# Designing a minibinder for a helical face of an HI0074 family protein

How can a small protein cover oily side chains when acids and bases crowd around them? Burying nonpolar surface pays, but a charge cut off from water needs a partner. That is the problem posed by this site on a bacterial nucleotidyltransferase substrate binding protein of the HI0074 family.

Target sequence: MLDLRSLKKALEALKIAFEIYDQNLLPDHSPEKIVLRDGVIQRFEFTFELSWKTLKRYLEEYGLEKVDSLNNRDLFRIGFEQGLLDDPEVWFHYLKMRNQSSHVYDDAKATIVFASARNFQQDAQYLIERLEAKIQ

Starting binder: QQLAAILLFNLALLIEFLEIIADAIDDDDDGFGGGDDDDDDDDDYGTFAIYADRFERLIRNILYVLKLMSQ

A model of the two together, with the target as the first chain:
């Protein structure tokens, strides 16, 4: 049985982290703001991991015969074909951002990942809603 | 004042991290490959390697906030 609890919890934590960041009025270059930014980025990383794992579990349970050999491009492409993702190209972008977020401390890279993480929230929410509709 | 709130923000992330690891271990994941098929900087991230790197980063941020609070 597909369990969405961890993904929903992670997305909620990400949303709250953005609220805390946005309500903090310190300058973007301050050490405090930089630490908050990294905490948002880490929550993006976790929510992204749970998103693709949950999508993969759904495809395994609902009868795709070759799920165990899917690469990341096929996973997102099939997710789009099944009506679970709105745009597979944006999910490829989030994967790239997840990979870049592990190269910490580069301010230019962190800025790009942070901006992408903000957009990711609505795409993760869409995935959850589509999965919920399918498993009813 | 603000530093204490930021410390709590990072401690909450530690709790979230531990919950996510517990869920990931239950699922017996193989990990998810990095990057493009044709050109990767840093691919080959297993689930464990990703979590170890993120744990280190989190601990470093907590220690940094504690250092700022001690000034």
């Amino acid at each position: 049985m597909l369990d969405l609890r961890s993904l929903k919890k992670a997305l909620e934590a990400l949303k709250i982290a953005f609220e805390i960041y946005d309500q903090n009025l310190l300058p973007d270059h301050s050490p405090e703001k930089i630490v908050l930014r990294d905490g948002v980025i880490q929550r993006f990383e976790f929510t992204f991991e749970l998103s693709w794992k949950t999508l993969k579990r759904y495809l395994e349970e609902y009868g795709l015969e070759k799920v165990d050999s899917l690469n990341n491009r096929d996973l997102f492409r099939i997710g789009f074909e099944q009506g679970l993702l709105d745009d597979p190209e944006v999910w490829f972008h989030y994967l790239k951002m997840r990979n870049q977020s592990s190269h910490v401390y580069d301010d230019a890279k962190a800025t790009i990942v942070f901006a992408s993480a903000r957009n990711f929230q609505q795409d993760a929410q869409y995935l959850i809603e589509r999965l919920e509709a399918k498993i009813q | 004042q603000q530093l204490a709130a930021i410390l709590l923000f990072n401690l909450a992330l530690l709790i979230e991290f531990l919950e996510i690891i517990a869920d990931a271990i239950d699922d017996d994941d193989d990990g998810f490959g990095g990057g493009d098929d044709d050109d990767d900087d840093d691919d080959d991230y297993g689930t464990f390697a990703i979590y170890a790197d993120r744990f280190e980063r989190l601990i470093r941020n907590i220690l940094y906030v504690l250092k700022l609070m001690s000034q």

Every structure and verdict on binding here comes from computation, with no experiment behind it. The binder has 71 residues, forming two helices joined by a long acidic loop. Each mutant is made from, and compared with, the incumbent, the best design so far.

## R54Q

What happens when glutamine replaces arginine in helix 2? The mutant is predicted to bind more tightly and becomes the incumbent. Binder R54 forms salt bridges with target E45 and E49, but also sits near the positive target R98. Q54 hydrogen-bonds to E45 and still lies against target F46. Relief from repulsion may outweigh the lost salt bridges, although the pose also shifts and binder E16 gains contact with F46.

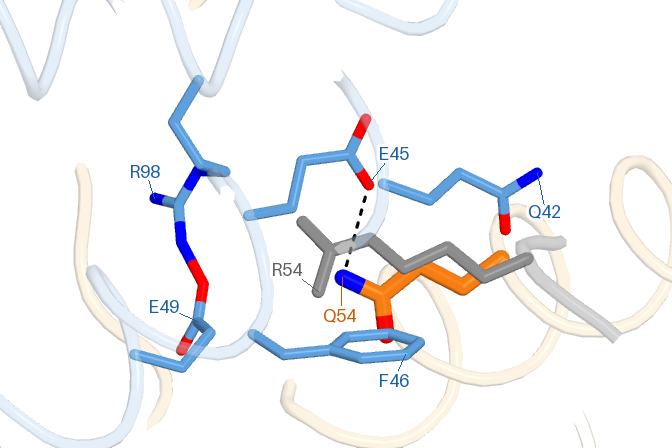
R54Q beside target E45, F46, E49 and R98, with the old side chain gray, the new one orange and target residues blue. These views use one predicted model apiece and draw its polar contacts as dashes; the text counts only contacts that most of the models share.

## E16D

Does the length of this helix 1 acid matter? The modelled interface deteriorates. Aspartate keeps the salt bridge to target R43 but loses glutamate's packing against R43 and target F46. Binder R57 and N61 also let go of target D38. Charge alone seems insufficient, and glutamate's extra methylene probably helps it lie along the surface.

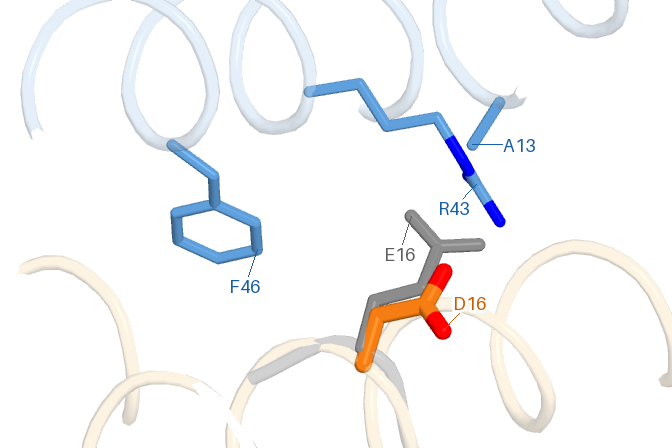
E16D with target A13, R43 and F46.

## E16S, E19Y and G34S

How does the binder fare with three hydroxyl-bearing replacements? It is predicted to bind more weakly. Binder S16 loses hold of target R43 and F46, and Y19 gives up the salt bridge from helix 1 to target K9. Loop position 34 has no stable contact either way. The lost charge pairs are plausible causes, but their shares cannot be separated.

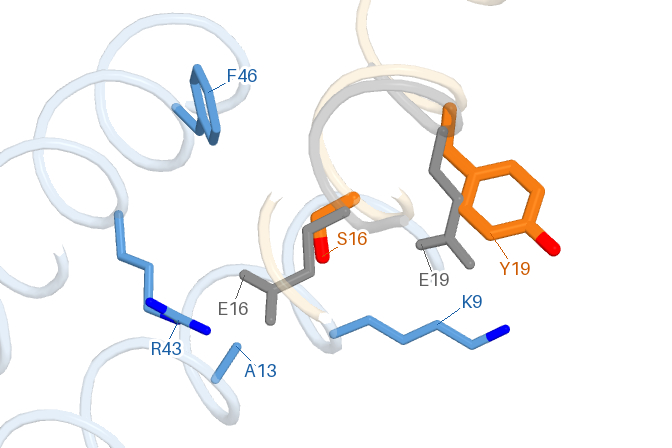
E16S and E19Y with target K9, A13, R43 and F46.

## E19A, D40H and L58Y

What follows from editing both helices and the loop together? This mutant is predicted to bind far worse. A19 cannot pair with target K9, while loop position 40 stays unengaged. In helix 2, L58 only grazes target Q42, whereas Y58 hydrogen-bonds to its backbone and to target E45. The pose shifts, however, and binder F9 trades target I20 and L36 for A13 and I16. The new hydrogen bonds apparently cannot offset the combined disruption.

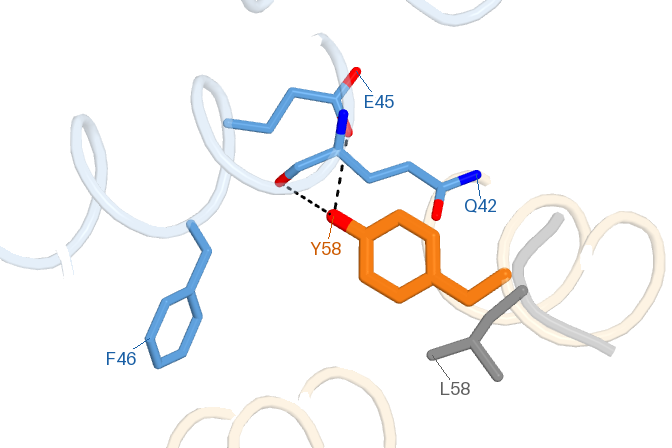
L58Y with target Q42, E45 and F46.

## D29E

Does lengthening a loop acid make a difference? Predicted binding stays about the same. Neither side chain holds a lasting target contact in this comparison, and the charge is preserved.

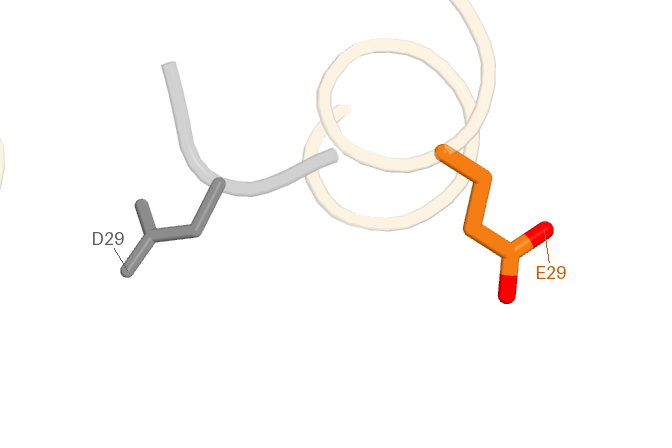
D29E, with the old binder laid onto the new pose and no target residue near enough to draw.

## G34L

What about leucine for a loop glycine? The modelled interface is essentially as good as before. Glycine has no persistent contact, and L34 merely brushes target W52 and R98. Meanwhile binder F32 loses target F76, so the loop seems to gain little overall.

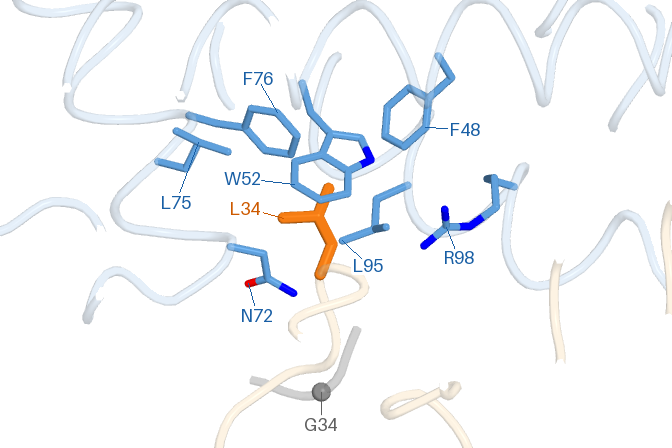
G34L near target W52, L95 and R98, with the old binder laid onto the new pose.

## Y64F

What does removing this helix 2 hydroxyl do? The mutant is predicted to bind about as well. Both rings rest on target P31 and V35, which suggests that the ring does the work on this nonpolar patch. A salt bridge also appears between binder D29 and target K53, without evident benefit.

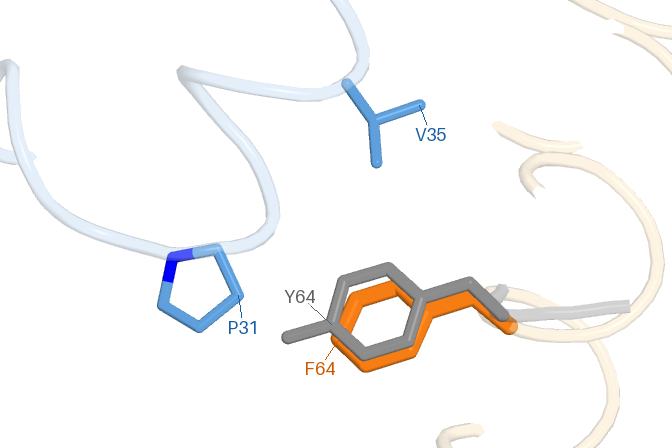
Y64F with target P31 and V35.

## E19H

How does histidine compare with glutamate in helix 1? Predicted binding is weaker. Binder E19 pairs with target K9, while the mostly neutral H19 finds no regular partner. This edit stands alone, so it supports the inference that the salt bridge matters, and that its loss contributes to the E19Y and E19A results.

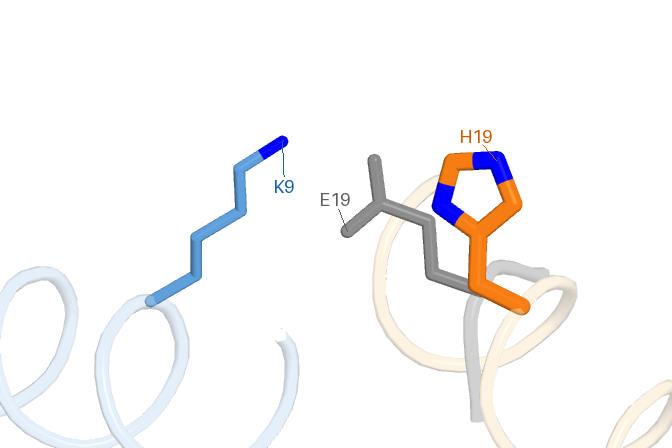
E19H beside target K9.

## D53E

What does a longer acid do in helix 2? The prediction hardly moves. D53 sits against target S102, which E53 scarcely reaches. Binder R60 gains a hydrogen bond to target Y105, while binder E16 and F32 lose target F46 and F76, respectively. These changes may cancel.

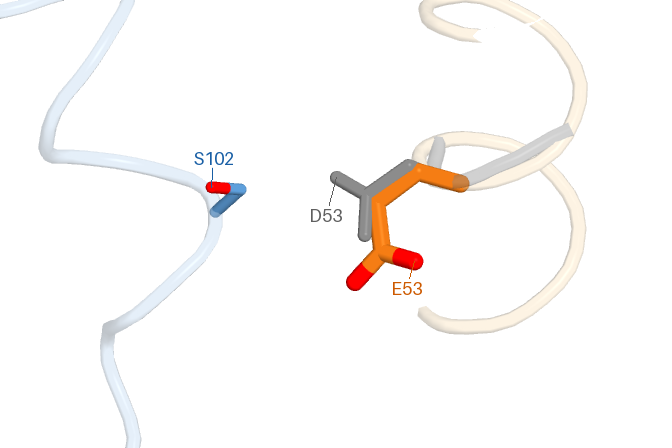
D53E beside target S102.

## A24V

What comes of added bulk late in helix 1? The modelled interface holds level. Valine leans on target K53, which alanine only skims, but binder E16 again loses target F46. Nonpolar contact with a flexible lysine may be worth little.

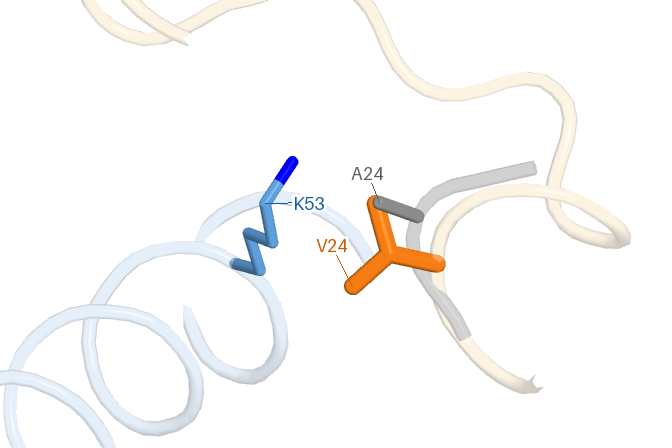
A24V beside target K53.

## D30V

Does it matter if a loop acid turns nonpolar? Predicted binding is much the same. Neither residue engages the target consistently, so there is no pairing to lose and no evident packing to gain.

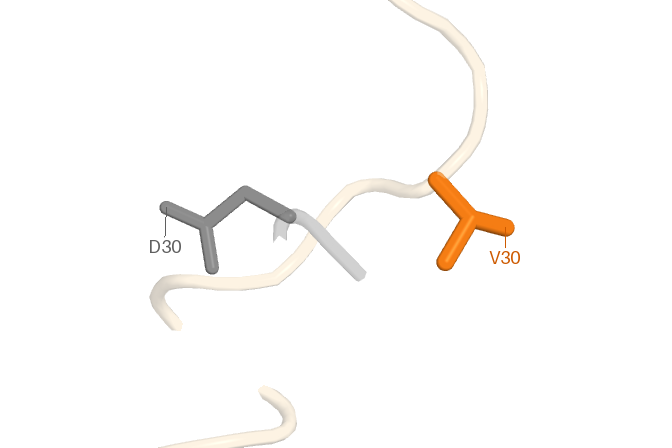
D30V, with the old binder laid onto the new pose and no target residue in drawing range.

## D36N

And if a loop acid becomes an amide? The mutant is expected to bind comparably. Both residues lack a settled target contact, suggesting that this charge contributes little.

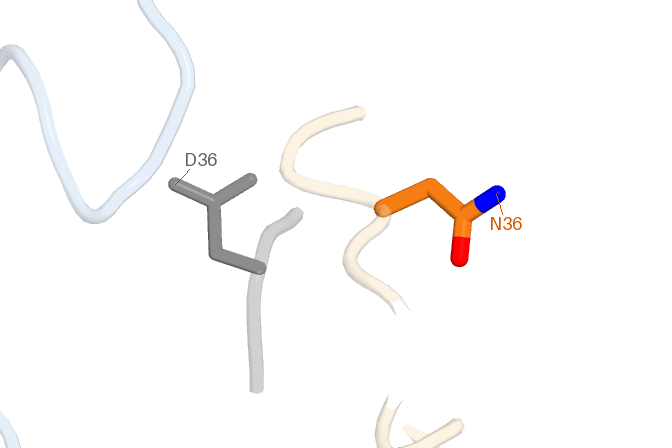
D36N, with the old binder laid onto the new pose and no nearby target residue to show.

## I20M

How does a longer, unbranched side chain fare in helix 1? The binder is predicted to bind worse. Its I20 nestles against target F46 and L50, and methionine keeps both while reaching target E49. Yet the pose shifts, and binder F9 leaves target I20, L36 and G39 for A13 and I16. The compact isoleucine probably seats the helix better.

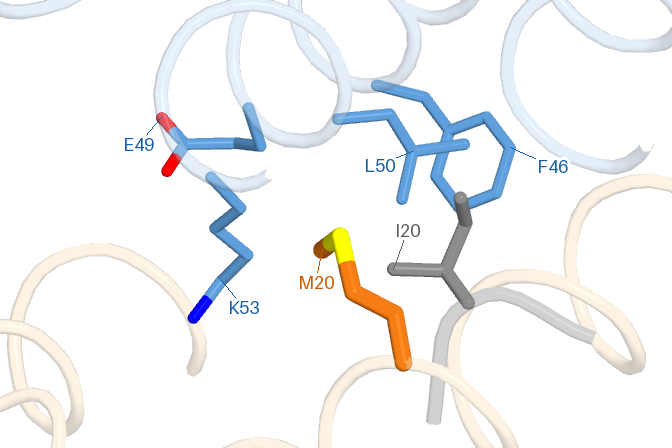
I20M with target F46, E49, L50 and K53.

## L13D, E16W and D40Y

What results from one new acid and two new aromatics? Predicted binding is far weaker, and no reliable pose emerges. In the incumbent, binder L13 fits against target Q42, R43 and F46, E16 pairs with R43, and D40 is unengaged. Burying aspartate or crowding in tryptophan could each be costly, but the new contacts are unknown and no single edit can be blamed.

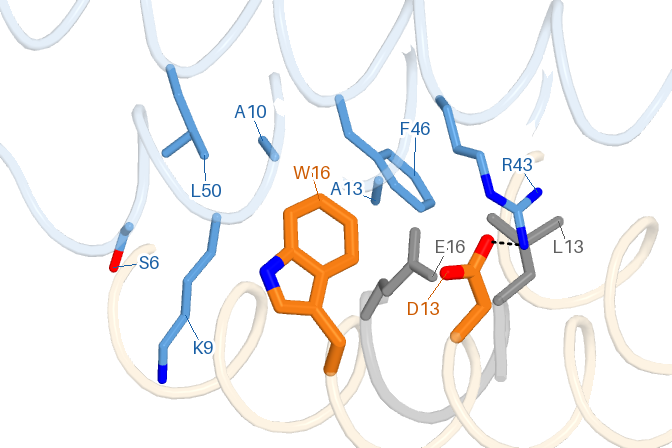
L13D and E16W with target residues including K9, R43 and F46.

## D30T, D36E and I50L

What do two loop edits and a helix 2 isomer swap add up to? The modelled interface neither improves nor deteriorates appreciably. Binder position 30 remains unengaged, and E36 only grazes target N71. Binder L50 keeps isoleucine's contact with target R98 and adds target E49. These modest changes seem to leave the main packing intact.

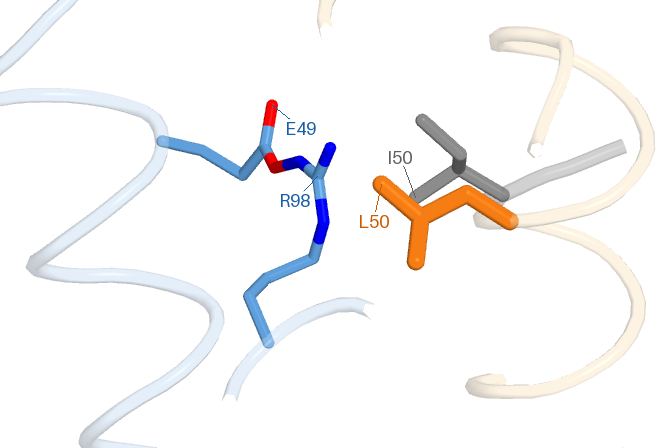
I50L with target E49 and R98.

## E19P, I20Q and G34R

How do proline, glutamine and arginine fare together? The modelled interface deteriorates sharply. Binder P19 forfeits the salt bridge to target K9 and may distort helix 1. Q20 still meets target F46 and L50, but brings a polar amide to nonpolar partners. R34, replacing an unengaged glycine, puts positive charge near target R98. Binder L13 also loses F46. Each edit is a plausible liability, though none is isolated.

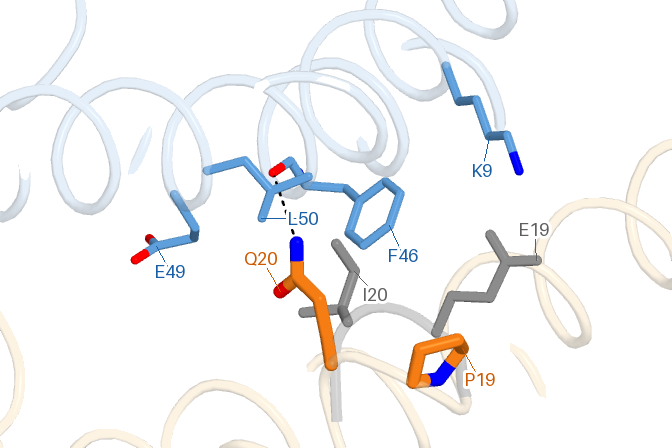
E19P and I20Q with target K9, F46, E49 and L50.

## I6L, D27H and D43A

What happens with an isomer swap and two fewer acids? The mutant is predicted to bind better and takes over as the incumbent. In helix 1, L6 covers target E32, V35 and L36 just as isoleucine does. H27 rests against target R57 in place of aspartate's salt bridge, and loop position 43 stays unengaged. Binder D23 gains target L50, while binder D53 comes near the like-charged target E45. Leucine's greater helix propensity might help, but the contacts do not clearly explain the gain, and the edits share the credit.

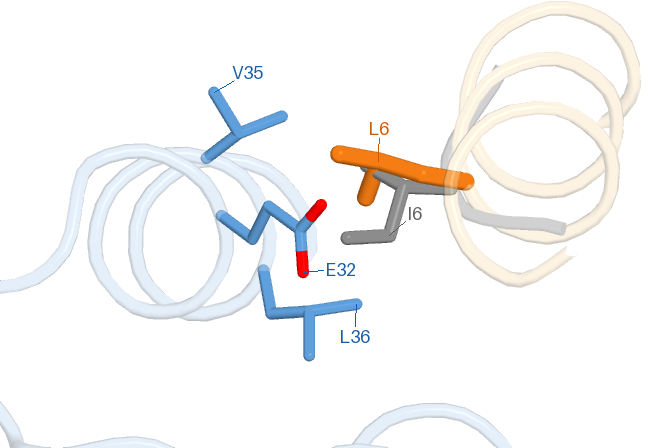
I6L with target E32, V35 and L36.

## Q2N, D29E and G34L

How do two earlier loop edits combine with a shorter N-terminal amide? Predicted binding is about level, so the incumbent stays. Binder position 2 has no lasting contact either way. D29 now pairs with target K53 and R57, and E29 does likewise. Unlike glycine, L34 settles among target W52, N72, L75, F76 and L95, with a backbone hydrogen bond to target R98. Why this brings no gain is unclear, though ordering a flexible loop may carry a cost.

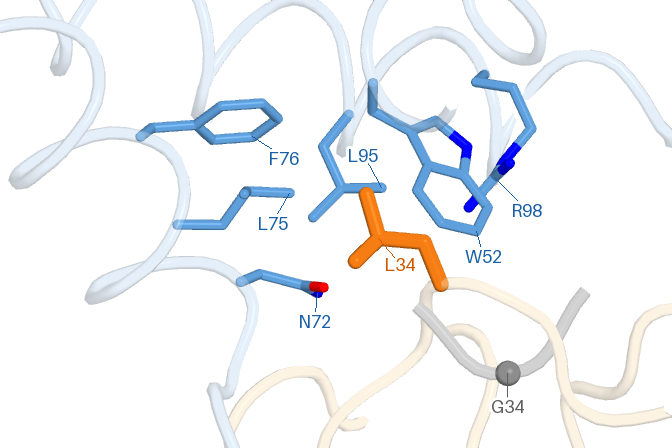
G34L with target W52, N72, L75, F76, L95 and R98.

## The resulting design

The best design carries R54Q, I6L, D27H and D43A. It is predicted to bind far better than the start, with a confidently modelled interface.

Final binder: QQLAALLLFNLALLIEFLEIIADAIDHDDDGFGGGDDDDDDDADYGTFAIYADQFERLIRNILYVLKLMSQ

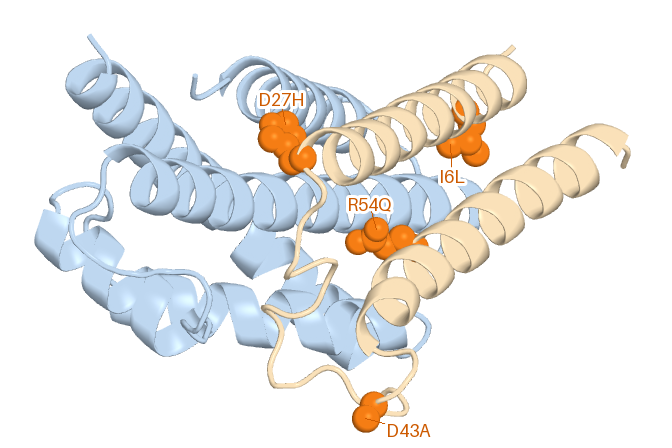
The final complex, with the target pale blue, the binder pale orange and side chains that differ from the start as orange spheres.

## What this target wants

The predictions favor a nonpolar stripe on helix 1. Binder L6 and F9 cover the region around target L36, while binder L13, F17 and I20 gather around target F46, with isoleucine preferred to methionine at 20. Beside this stripe they favor glutamates at binder 16 and 19, facing target R43 and K9.

On helix 2, the models prefer neutral glutamine to arginine at binder 54, near target E45 and R98. Binder R57 pairs with E45, and either tyrosine or phenylalanine at binder 64 suits target P31 and V35.

The predictions argue against shortening E16, removing the charge of E19, or accepting new contacts that displace binder F9. With less certainty, since those edits come in groups, they disfavor polar residues in the stripe, proline in helix 1 and positive loop charge near target R98. The loop tolerates several edits, but extra contacts there bring no predicted gain.